# Designing a nanobody against MoeB

How does a protein grip a surface that offers few large hydrophobic side chains? This site on the molybdopterin biosynthesis protein MoeB, from Planctomycetota, includes a loop rich in alanine and glycine that runs into a helix bearing charged and polar groups. A binder must fit closely against small residues while replacing the water around the polar ones.

The target sequence is: MPDRMWNALTIAAVVIAANAGFAAEHTKDTLPQVKEALGNGKAVLVDVREKSEWNEGHLKQATLLPLSDLDSQIRSGAVAKSYAKDKVLYVHCAAGGRCLQAADSLKKAGYDVRPLAQGYDELVKNGFPVAK

The starting nanobody is: QVQLVESGGGLVQAGGSLRLSCAASGYVSSIEFIGWFRQAPGKEREGVAAMTPGIINTLYADSVKGRFTISRDKGKNTVYLQMDSLKPEDTATYYCAAELPRLSSGDGFQWGQGTQVTVSS

Modelled complex:
């Protein structure tokens, strides 16, 4: 009990880490690192564009979680059913903006979320396969 | 494509207020995300406030929540950042940025030129 104690030092470290995680920062992970993490099962790829954008074309490895639905899906427990907390969530959108907003919500829900600066078209150009 | 022009920066004493404006022109109906970022000397650029126009969803950095308010003037294609209770640590160059749909290849955010905010003690 005391050794796993809610010590002030442990609490201070958690607070500092939470405050350092600005939601508007894209990951510094390189695309080869992203591909490796997806391939070895350590990460999942989340597309936060709207359904209409997804229907026009989406990445084969991605699952759809539209930003417009995100907060309600977190509250309902649907995100928890879809994504394990021990996975890295790489998040992409059309150009890197909306994924910053999604990352803020998912980080507050306890995920290791890493928003990509590269949007859909750039990911396709960098060899991420498109779904049929 | 969209052009973004920031204005409203300046020198203000701690505890004061400023209102930044970001005027958008061009293909503005396509903006999916618009927000304010800032960069202080020697620091990395950080997000300050953002909105998704069609979703009624706003995002604030924890350091500015309760002091800064992002808003939009629908009729003028202008996004505002109302900055109240300013502190010396708010001193930075403030940039407006927007995300567009994937109609244009190669572009991530569209960035403005920036406006300086200096908060003196």
């Amino acid at each position: 009990m005391p050794d796993r104690m809610w010590n002030a030092l442990t609490i201070a470290a958690v607070v500092i880490a939470a405050n350092a995680g600005f939601a508007a920062e894209h990951t510094k992970d390189t695309l080869p690192q992203v591909k490796e993490a997806l391939g070895n099962g350590k990460a999942v790829l989340v597309d936060v564009r709207e359904k209409s954008e997804w229907n026009e074309g989406h990445l084969k490895q991605a699952t759809l979680l539209p930003l417009s639905d995100l907060d309600s899906q977190i509250r309902s427990g649907a995100v928890a059913k879809s994504y394990a907390k021990d996975k890295v969530l790489y998040v992409h959108c059309a150009a890197g903006g909306r994924c910053l907003q999604a990352a803020d919500s998912l980080k507050k829900a306890g995920y290791d979320v890493r928003p990509l600066a590269q949007g859909y078209d750039e990911l396709v150009k960098n060899g991420f396969p498109v779904a049929k | 494509q969209v052009q973004l022009v920031e204005s409203g920066g300046g020198l203000v004493q701690a505890g004061g207020s400023l209102r930044l404006s970001c005027a958008a022109s061009g293909y503005v109906s396509s903006i999916e995300f618009i927000g304010w970022f800032r960069q202080a000397p020697g620091k990395e650029r950080e997000g300050v406030a953002a909105m998704t126009p069609g979703i009624i969803n706003t995002l604030y950095a924890d350091s500015v929540k309760g002091r800064f308010t992002i808003s939009r003037d629908k009729g003028k294609n202008t996004v505002y950042l109302q900055m109240d209770s300013l502190k010396p640590e708010d001193t930075a160059t403030y940039y407006c940025a927007a995300e567009l749909p994937r109609l244009s290849s190669g572009d991530g955010f569209q960035w403005g030129q920036g406006t300086q905010v200096t908060v003196s003690s």

Residues are numbered sequentially along each chain, without an antibody numbering scheme, and CDR1 to CDR3 are the nanobody's variable loops. All structures and binding effects here are model predictions, not experimental measurements. Each mutant is built from and compared with the current lead, the best design so far. Substitutions are always in the binder.

## 1. F33W

Phe33 in CDR1 rests against the target's Gly97. With tryptophan in its place, predicted affinity decreases. The mutant has no reliable modelled pose, but a plausible explanation is that a ring lying so close to the target backbone has little room to grow.

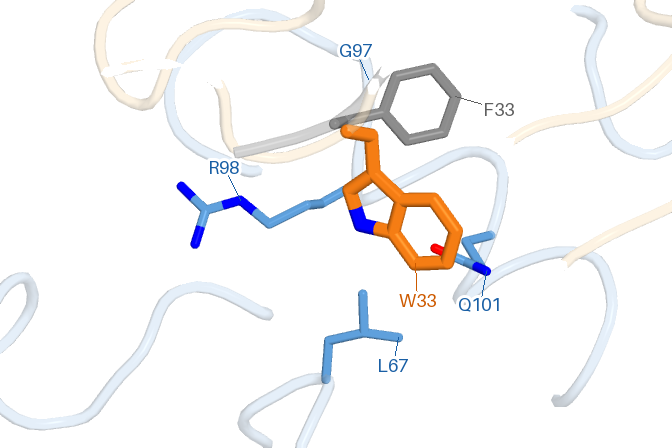
F33W is overlaid on the lead's pose near target Leu67, Gly97, Arg98 and Gln101, with the old side chain gray, the new one orange and target residues blue. In every panel, a dashed line is a polar contact in that particular model; only those that persist from model to model count as bonds in the text.

## 2. T52L

Thr52 in CDR2 hydrogen-bonds to the target's Gln101. Changing it to leucine lowers predicted affinity, and the binder cannot be placed with confidence. Leucine is larger and has no hydroxyl, so crowding or the missing hydrogen bond could be responsible.

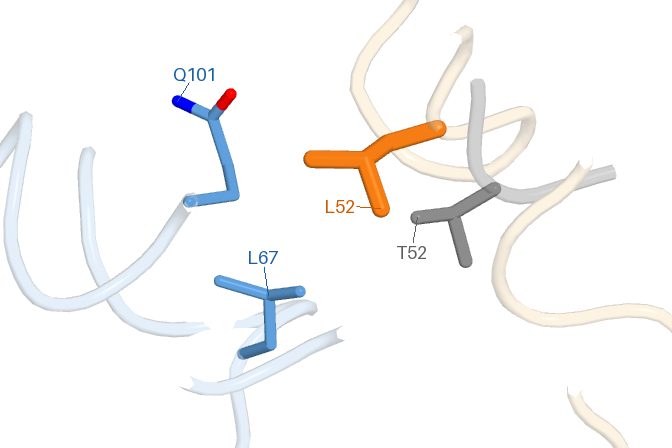
T52L is shown with target Leu67 and Gln101.

## 3. P101S, L103P and F109L

All three positions lie in CDR3. Pro101 grazes the target's Ala94, Leu103 has no stable contact, and Phe109 packs against target His26, Gly97 and Leu100. Predicted affinity increases greatly, and this mutant becomes the current lead.

Ser101 makes only glancing contacts, Pro103 sits against target Ala94, and Leu109 forms a backbone-to-backbone hydrogen bond with target Ala95. Elsewhere, binder Thr52 and Glu99 gain packing on target Leu67 and Cys93 respectively, and binder Asn57 hydrogen-bonds to target Asp71. Moving the proline and shrinking residue 109 may let CDR3 settle against the target loop, although no single substitution can be credited.

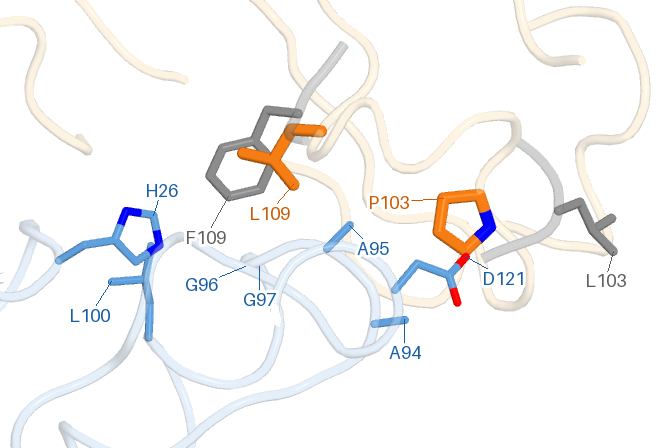
F109L and L103P are shown with target residues including His26, Ala94, Ala95, Gly97 and Leu100.

## 4. E99I

Glu99 in CDR3 packs along the target segment from Cys93 to Arg98, hydrogen-bonds to its backbone at Ala94, Ala95, Gly97 and Arg98, and forms a salt bridge with Arg98. Isoleucine brings a large decrease in predicted affinity and leaves the pose uncertain. Backbone NH groups at the start of a helix often cradle an anion, and a hydrocarbon cannot stand in for the carboxylate that probably fills that role here.

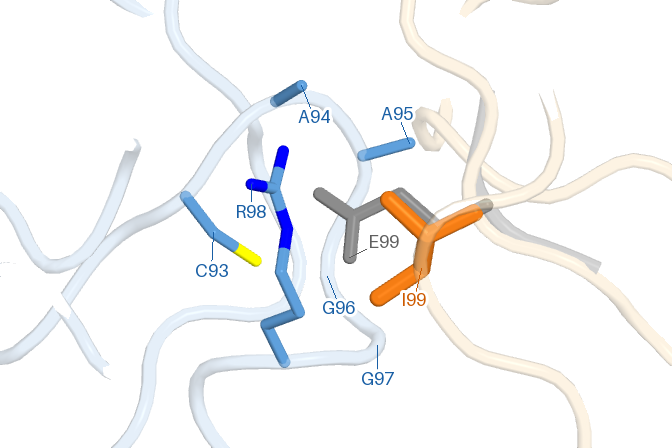
E99I is overlaid on the lead's pose beside target Cys93 through Arg98.

## 5. M51E and R102N

Met51 in CDR2 only brushes the target's Gln101, while Arg102 in CDR3 forms a salt bridge with target Glu56. Predicted affinity falls sharply for the double mutant, and no dependable pose emerges. Asparagine cannot keep the ion pair, and a charge at position 51 may disturb the nanobody's own packing. Either could contribute.

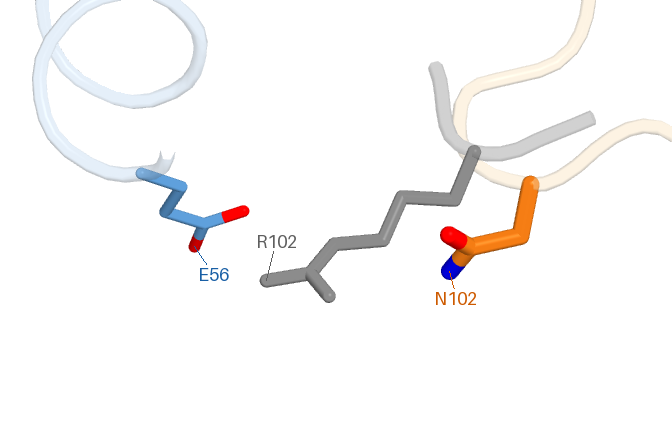
R102N is overlaid on the lead's pose near target Glu56.

## 6. N57S and S105L

Asn57 in CDR2 hydrogen-bonds to the target's Asp71 and, through its backbone, to target Gln101. Ser105 in CDR3 has no lasting contact. Predicted affinity increases, so both substitutions enter the current lead.

Ser57 hydrogen-bonds to target Gln101, and Leu105 packs against target Asp121. Binder Leu59 gains target Phe22 but loses target Leu100, while binder Ile55 and Leu109 add packing on target Gln101 and Gly96 respectively. The gain may reflect a better overall fit and cannot be divided between the two changes.

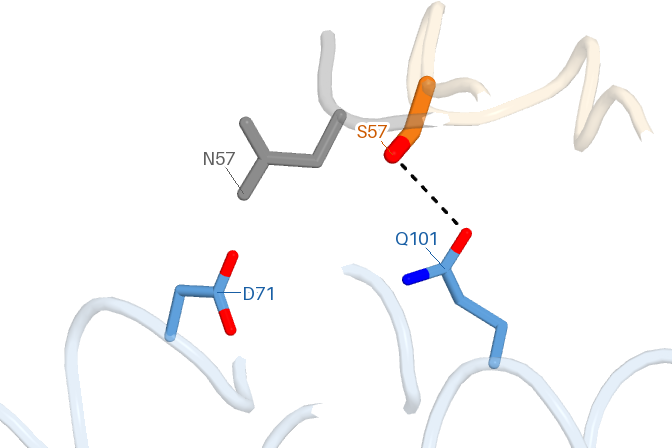
N57S is shown with target Asp71 and Gln101.

## 7. V28T

Val28 in CDR1 makes no steady contact with the target. Threonine keeps its branched shape but trades a methyl for a hydroxyl. The result is a large increase in predicted affinity, and the mutant takes over as the current lead.

Thr28 also stays clear of the target, so its own contacts do not explain the gain. Elsewhere, the backbone of binder Gly47 hydrogen-bonds to target Glu25, and binder Leu59 regains target Leu100, though Ser57 loses its hydrogen bond. Two like-charge pairings disappear: binder Glu32 with target Glu53, and binder Glu44 with target Glu25. An indirect effect through the shape of CDR1 is possible.

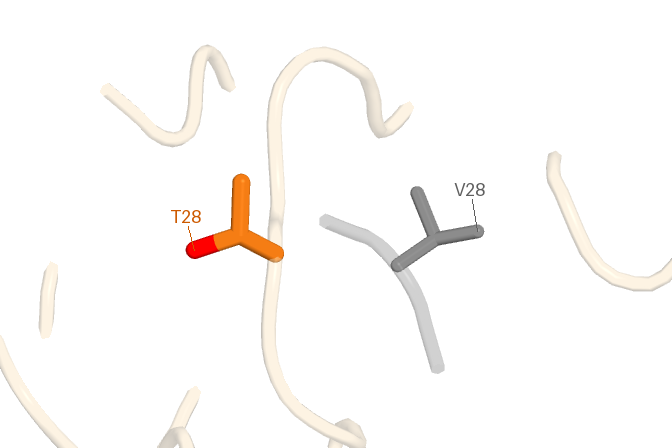
V28T is shown with the two binders overlaid and no target residue near enough to draw.

## 8. L109K

Leu109 packs on the target's Gly96 and shares a backbone hydrogen bond with target Ala95. With lysine here, predicted affinity decreases steeply.

Lys109 forms a salt bridge with target Glu122 and hydrogen-bonds to the target backbone at Ala95 and Ala117. However, the backbone-to-backbone bond is gone, binder Glu99 loses its bond to target Gly96, and binder Pro103 leaves target Ala95. The new polar contacts apparently fail to repay the disturbed loop fit and the cost of stripping water from a charge.

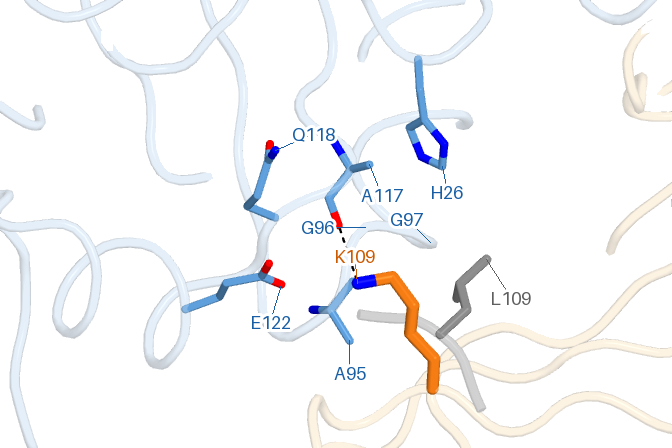
L109K is shown with target residues including Ala95, Gly96, Ala117 and Glu122.

## 9. L59I and E99Y

Leu59 in CDR2 packs against the target's Phe22, Leu100, Gln101 and Asp104, and Glu99 holds the target loop and Arg98. Predicted affinity drops heavily, with no trustworthy pose. Losing the carboxylate is a likely cause, as in mutant 4, but isoleucine's different branching may add to the cost.

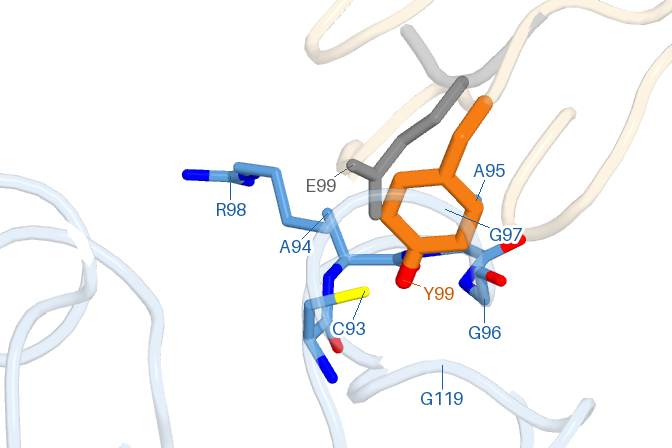
E99Y is overlaid on the lead's pose beside target Cys93 through Arg98 and Gly119.

## 10. L59T and L109Q

Both leucines become polar: Leu59 on the patch around the target's Phe22 and Leu100, and Leu109 beside target Ala95 and Gly96. A large decrease in predicted affinity follows, and the binder shifts.

Thr59 hydrogen-bonds to target Gln101 but no longer reaches target Leu100, while Gln109 merely skims target His26. Binder Glu32 and Phe33 lose their packing on target Arg98. The added contacts seem a poor exchange for two fitted hydrophobic side chains, whose separate costs are unknown.

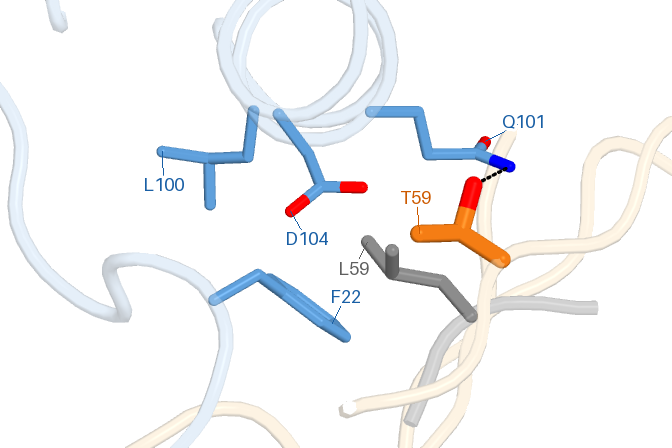
L59T is shown with target Phe22, Leu100, Gln101 and Asp104.

## 11. E32K

Glu32 in CDR1 lies against the target's Arg98 and forms a salt bridge with it. Reversing the charge lowers predicted affinity greatly. Lys32 finds no stable partner, and in the shifted pose binder Phe33 and Phe37 lose target Leu100, while binder Glu44 loses its salt bridge with target Lys28. Repulsion from Arg98 probably unsettles the wider interface.

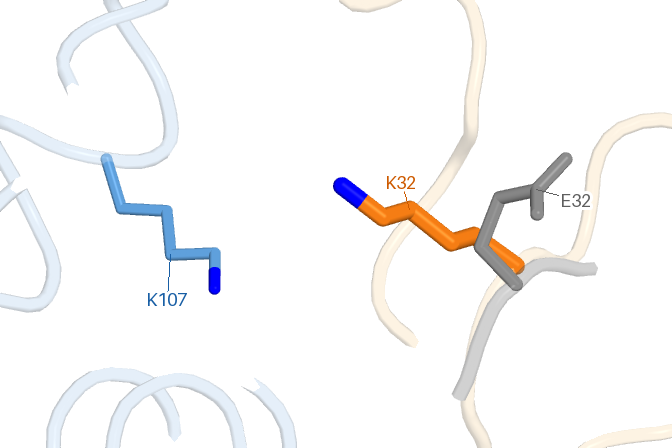
E32K is shown with the two binders overlaid, near target Lys107.

## 12. L59V

This substitution shortens Leu59, which spans the target's Phe22, Leu100, Gln101 and Asp104. Predicted affinity decreases. Val59 keeps every partner except target Leu100, which binder Phe33 also loses, and the Gly47 hydrogen bond to target Glu25 disappears. Threonine missed the same leucine in mutant 10, suggesting that reach matters at this position.

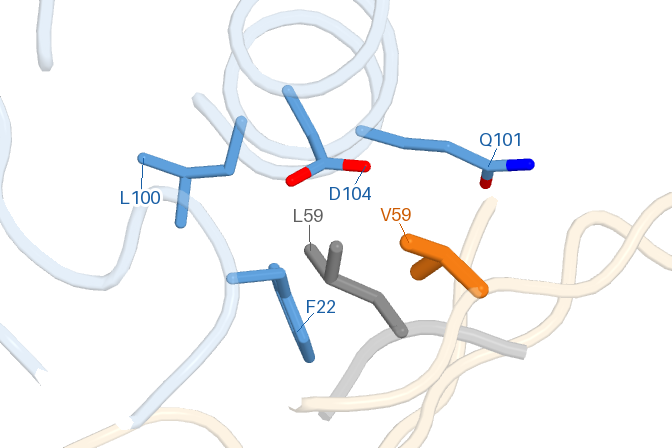
L59V is shown with target Phe22, Leu100, Gln101 and Asp104.

## 13. E32N

Glu32, the salt-bridge partner of the target's Arg98, is replaced by a shorter, neutral amide. Predicted affinity goes down. Asn32 still packs on the arginine but cannot form the ion pair, and binder Glu99 loses its hydrogen bond to target Ala94. The penalty is milder than with lysine, consistent with removing an attraction without adding a repulsion.

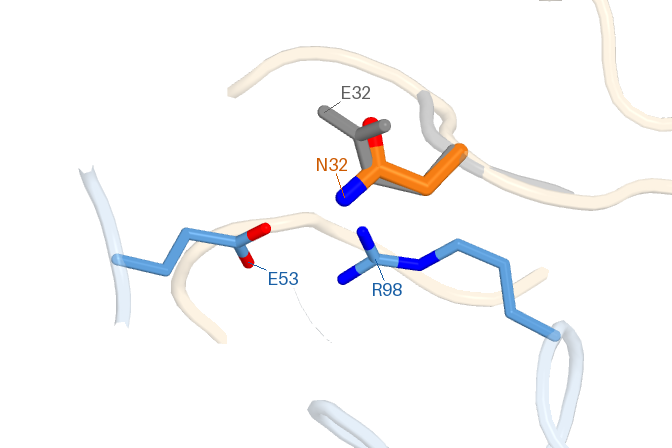
E32N is shown with target Glu53 and Arg98.

## 14. D107Y

Asp107 in CDR3 touches the target's Glu122, placing two negative charges together. With tyrosine, predicted affinity is essentially unchanged, and the current lead stays. Tyr107 packs against target Glu122 and Lys125, while binder Pro103 loses target Ala95. These changes may cancel, or water may already screen the original repulsion.

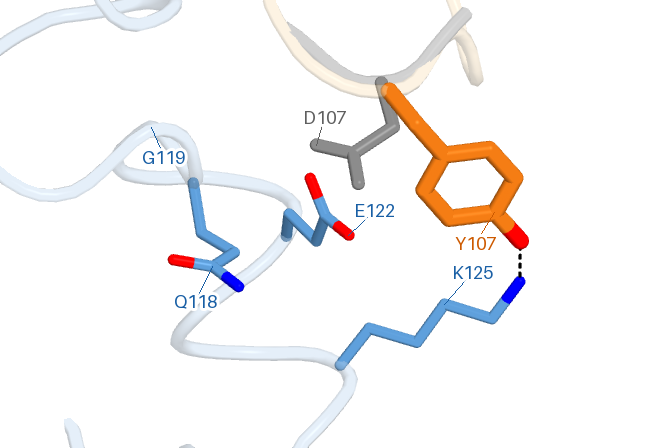
D107Y is shown with target Gln118, Gly119, Glu122 and Lys125.

## 15. F33N and L109T

Phe33 now covers the target's Gly97, Arg98 and Leu100, and Leu109 adjoins target Ala95 and Gly96. Making both smaller and polar sharply decreases predicted affinity. The mutant lacks a credible pose, so lost nonpolar packing is only an inference, and neither substitution can be singled out.

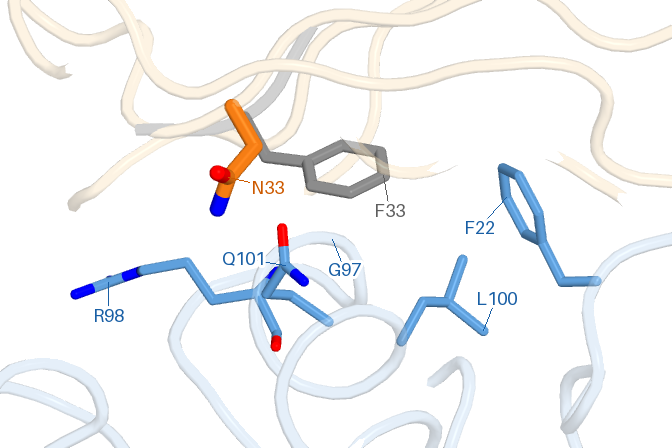
F33N is overlaid on the lead's pose near target Phe22, Gly97, Arg98, Leu100 and Gln101.

## 16. T52S and L109V

Thr52 hydrogen-bonds to the target's Gln101, and Leu109 contacts target Ala95 and Gly96. Each substitution removes one carbon. Predicted affinity decreases by a wide margin.

Both new residues keep the old contacts, so these do not explain the loss. The pose moves, however, separating binder Phe33 from target Leu100 and breaking the framework's links to target Glu25 and Lys28. Exact side-chain shape may help set the binder's orientation.

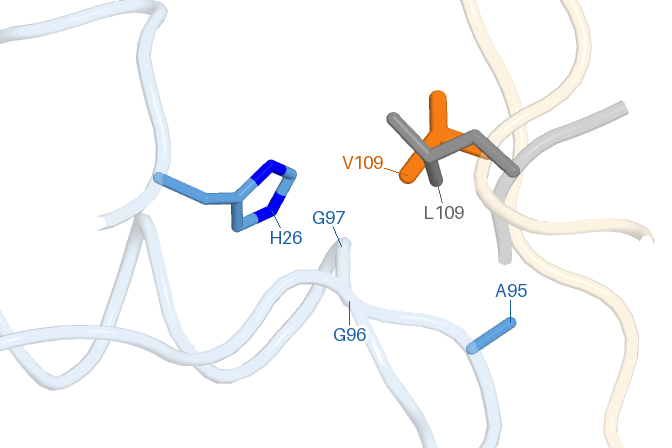
L109V is shown with target His26, Ala95, Gly96 and Gly97.

## 17. G108A and L109K

Gly108 in CDR3 lightly touches the target's Ala95 and Ala117, next to Leu109 with its backbone bond to Ala95. This pair causes a large fall in predicted affinity.

Ala108 packs on target Ala94 and Lys109 on target Ala95, but the backbone bond is lost. The binder shifts, and its Glu32 loses the salt bridge with target Arg98. Lysine alone was costly in mutant 8, and alanine does not rescue it.

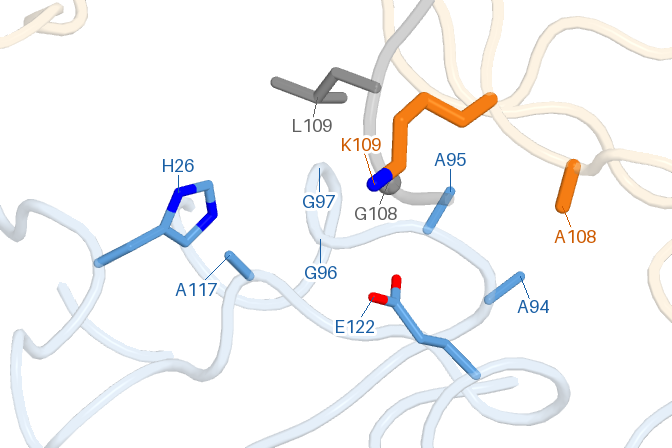
L109K and G108A are shown with target residues including Ala94, Ala95, Gly96 and Ala117.

## 18. E32D, L100Y and G108N

Glu32 pairs with the target's Arg98. In CDR3, binder Leu100 grazes target Ala94 and Ala95, and Gly108 grazes target Ala95 and Ala117. Predicted affinity is much lower for the triple mutant.

Asp32 preserves the salt bridge, Tyr100 has no steady contact, and Asn108 remains peripheral. Binder Glu99 loses target Cys93, Leu59 loses target Leu100, and Gly47 loses target Glu25. Larger side chains might distort CDR3, but the local contacts give no clear cause.

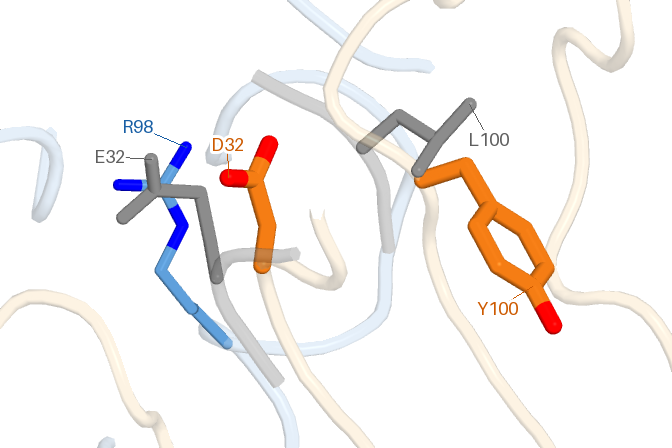
E32D and L100Y are shown with target Arg98.

## The resulting design

The best design is mutant 7, which carries V28T, N57S, P101S, L103P, S105L and F109L. Its predicted affinity is far above that of the starting nanobody, and its interface is modelled with confidence.

Its sequence is: QVQLVESGGGLVQAGGSLRLSCAASGYTSSIEFIGWFRQAPGKEREGVAAMTPGIISTLYADSVKGRFTISRDKGKNTVYLQMDSLKPEDTATYYCAAELSRPSLGDGLQWGQGTQVTVSS

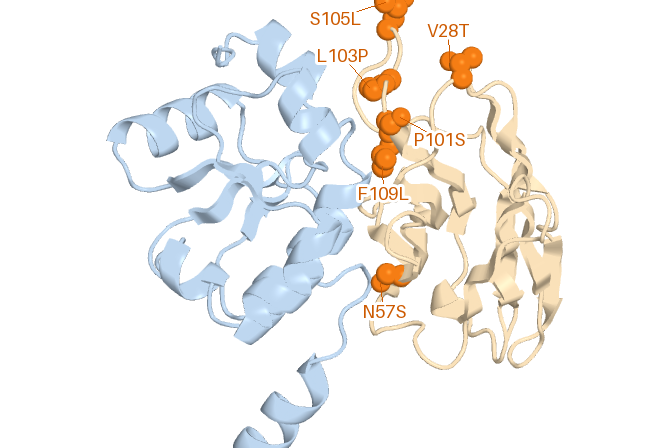
The final complex is shown with the target pale blue, the binder pale orange and the side chains that differ from the start as orange spheres.

## What the predictions favor at this site

The predictions favor acidic side chains around the target's Arg98. Binder Glu99 pairs with it and hydrogen-bonds to the adjoining backbone, while Glu32 adds a second salt bridge. Beside them, Phe33 covers target Gly97, Arg98 and Leu100, Leu59 reaches across target Phe22 and Leu100, and Thr52 offers a small hydroxyl-bearing side chain to target Gln101.

Along the target's alanine-rich loop, the favored CDR3 combines Ser101, Pro103 and Leu109, with a backbone bond from Leu109 to target Ala95. The framework extends the interface through Phe37 on target Phe22 and Leu100, Glu44 on target Lys28, and Gly47 on target Glu25. Threonine is preferred to valine at binder position 28 despite making no contact, and position 107 accepts aspartate or tyrosine.

The changes to avoid, by these predictions, are removing either acidic charge at 32 or 99, enlarging residues 33 or 52, shortening Leu59 and placing lysine at 109. An extra hydrogen bond or salt bridge is unlikely to help if it disturbs the close fit against the target's backbone.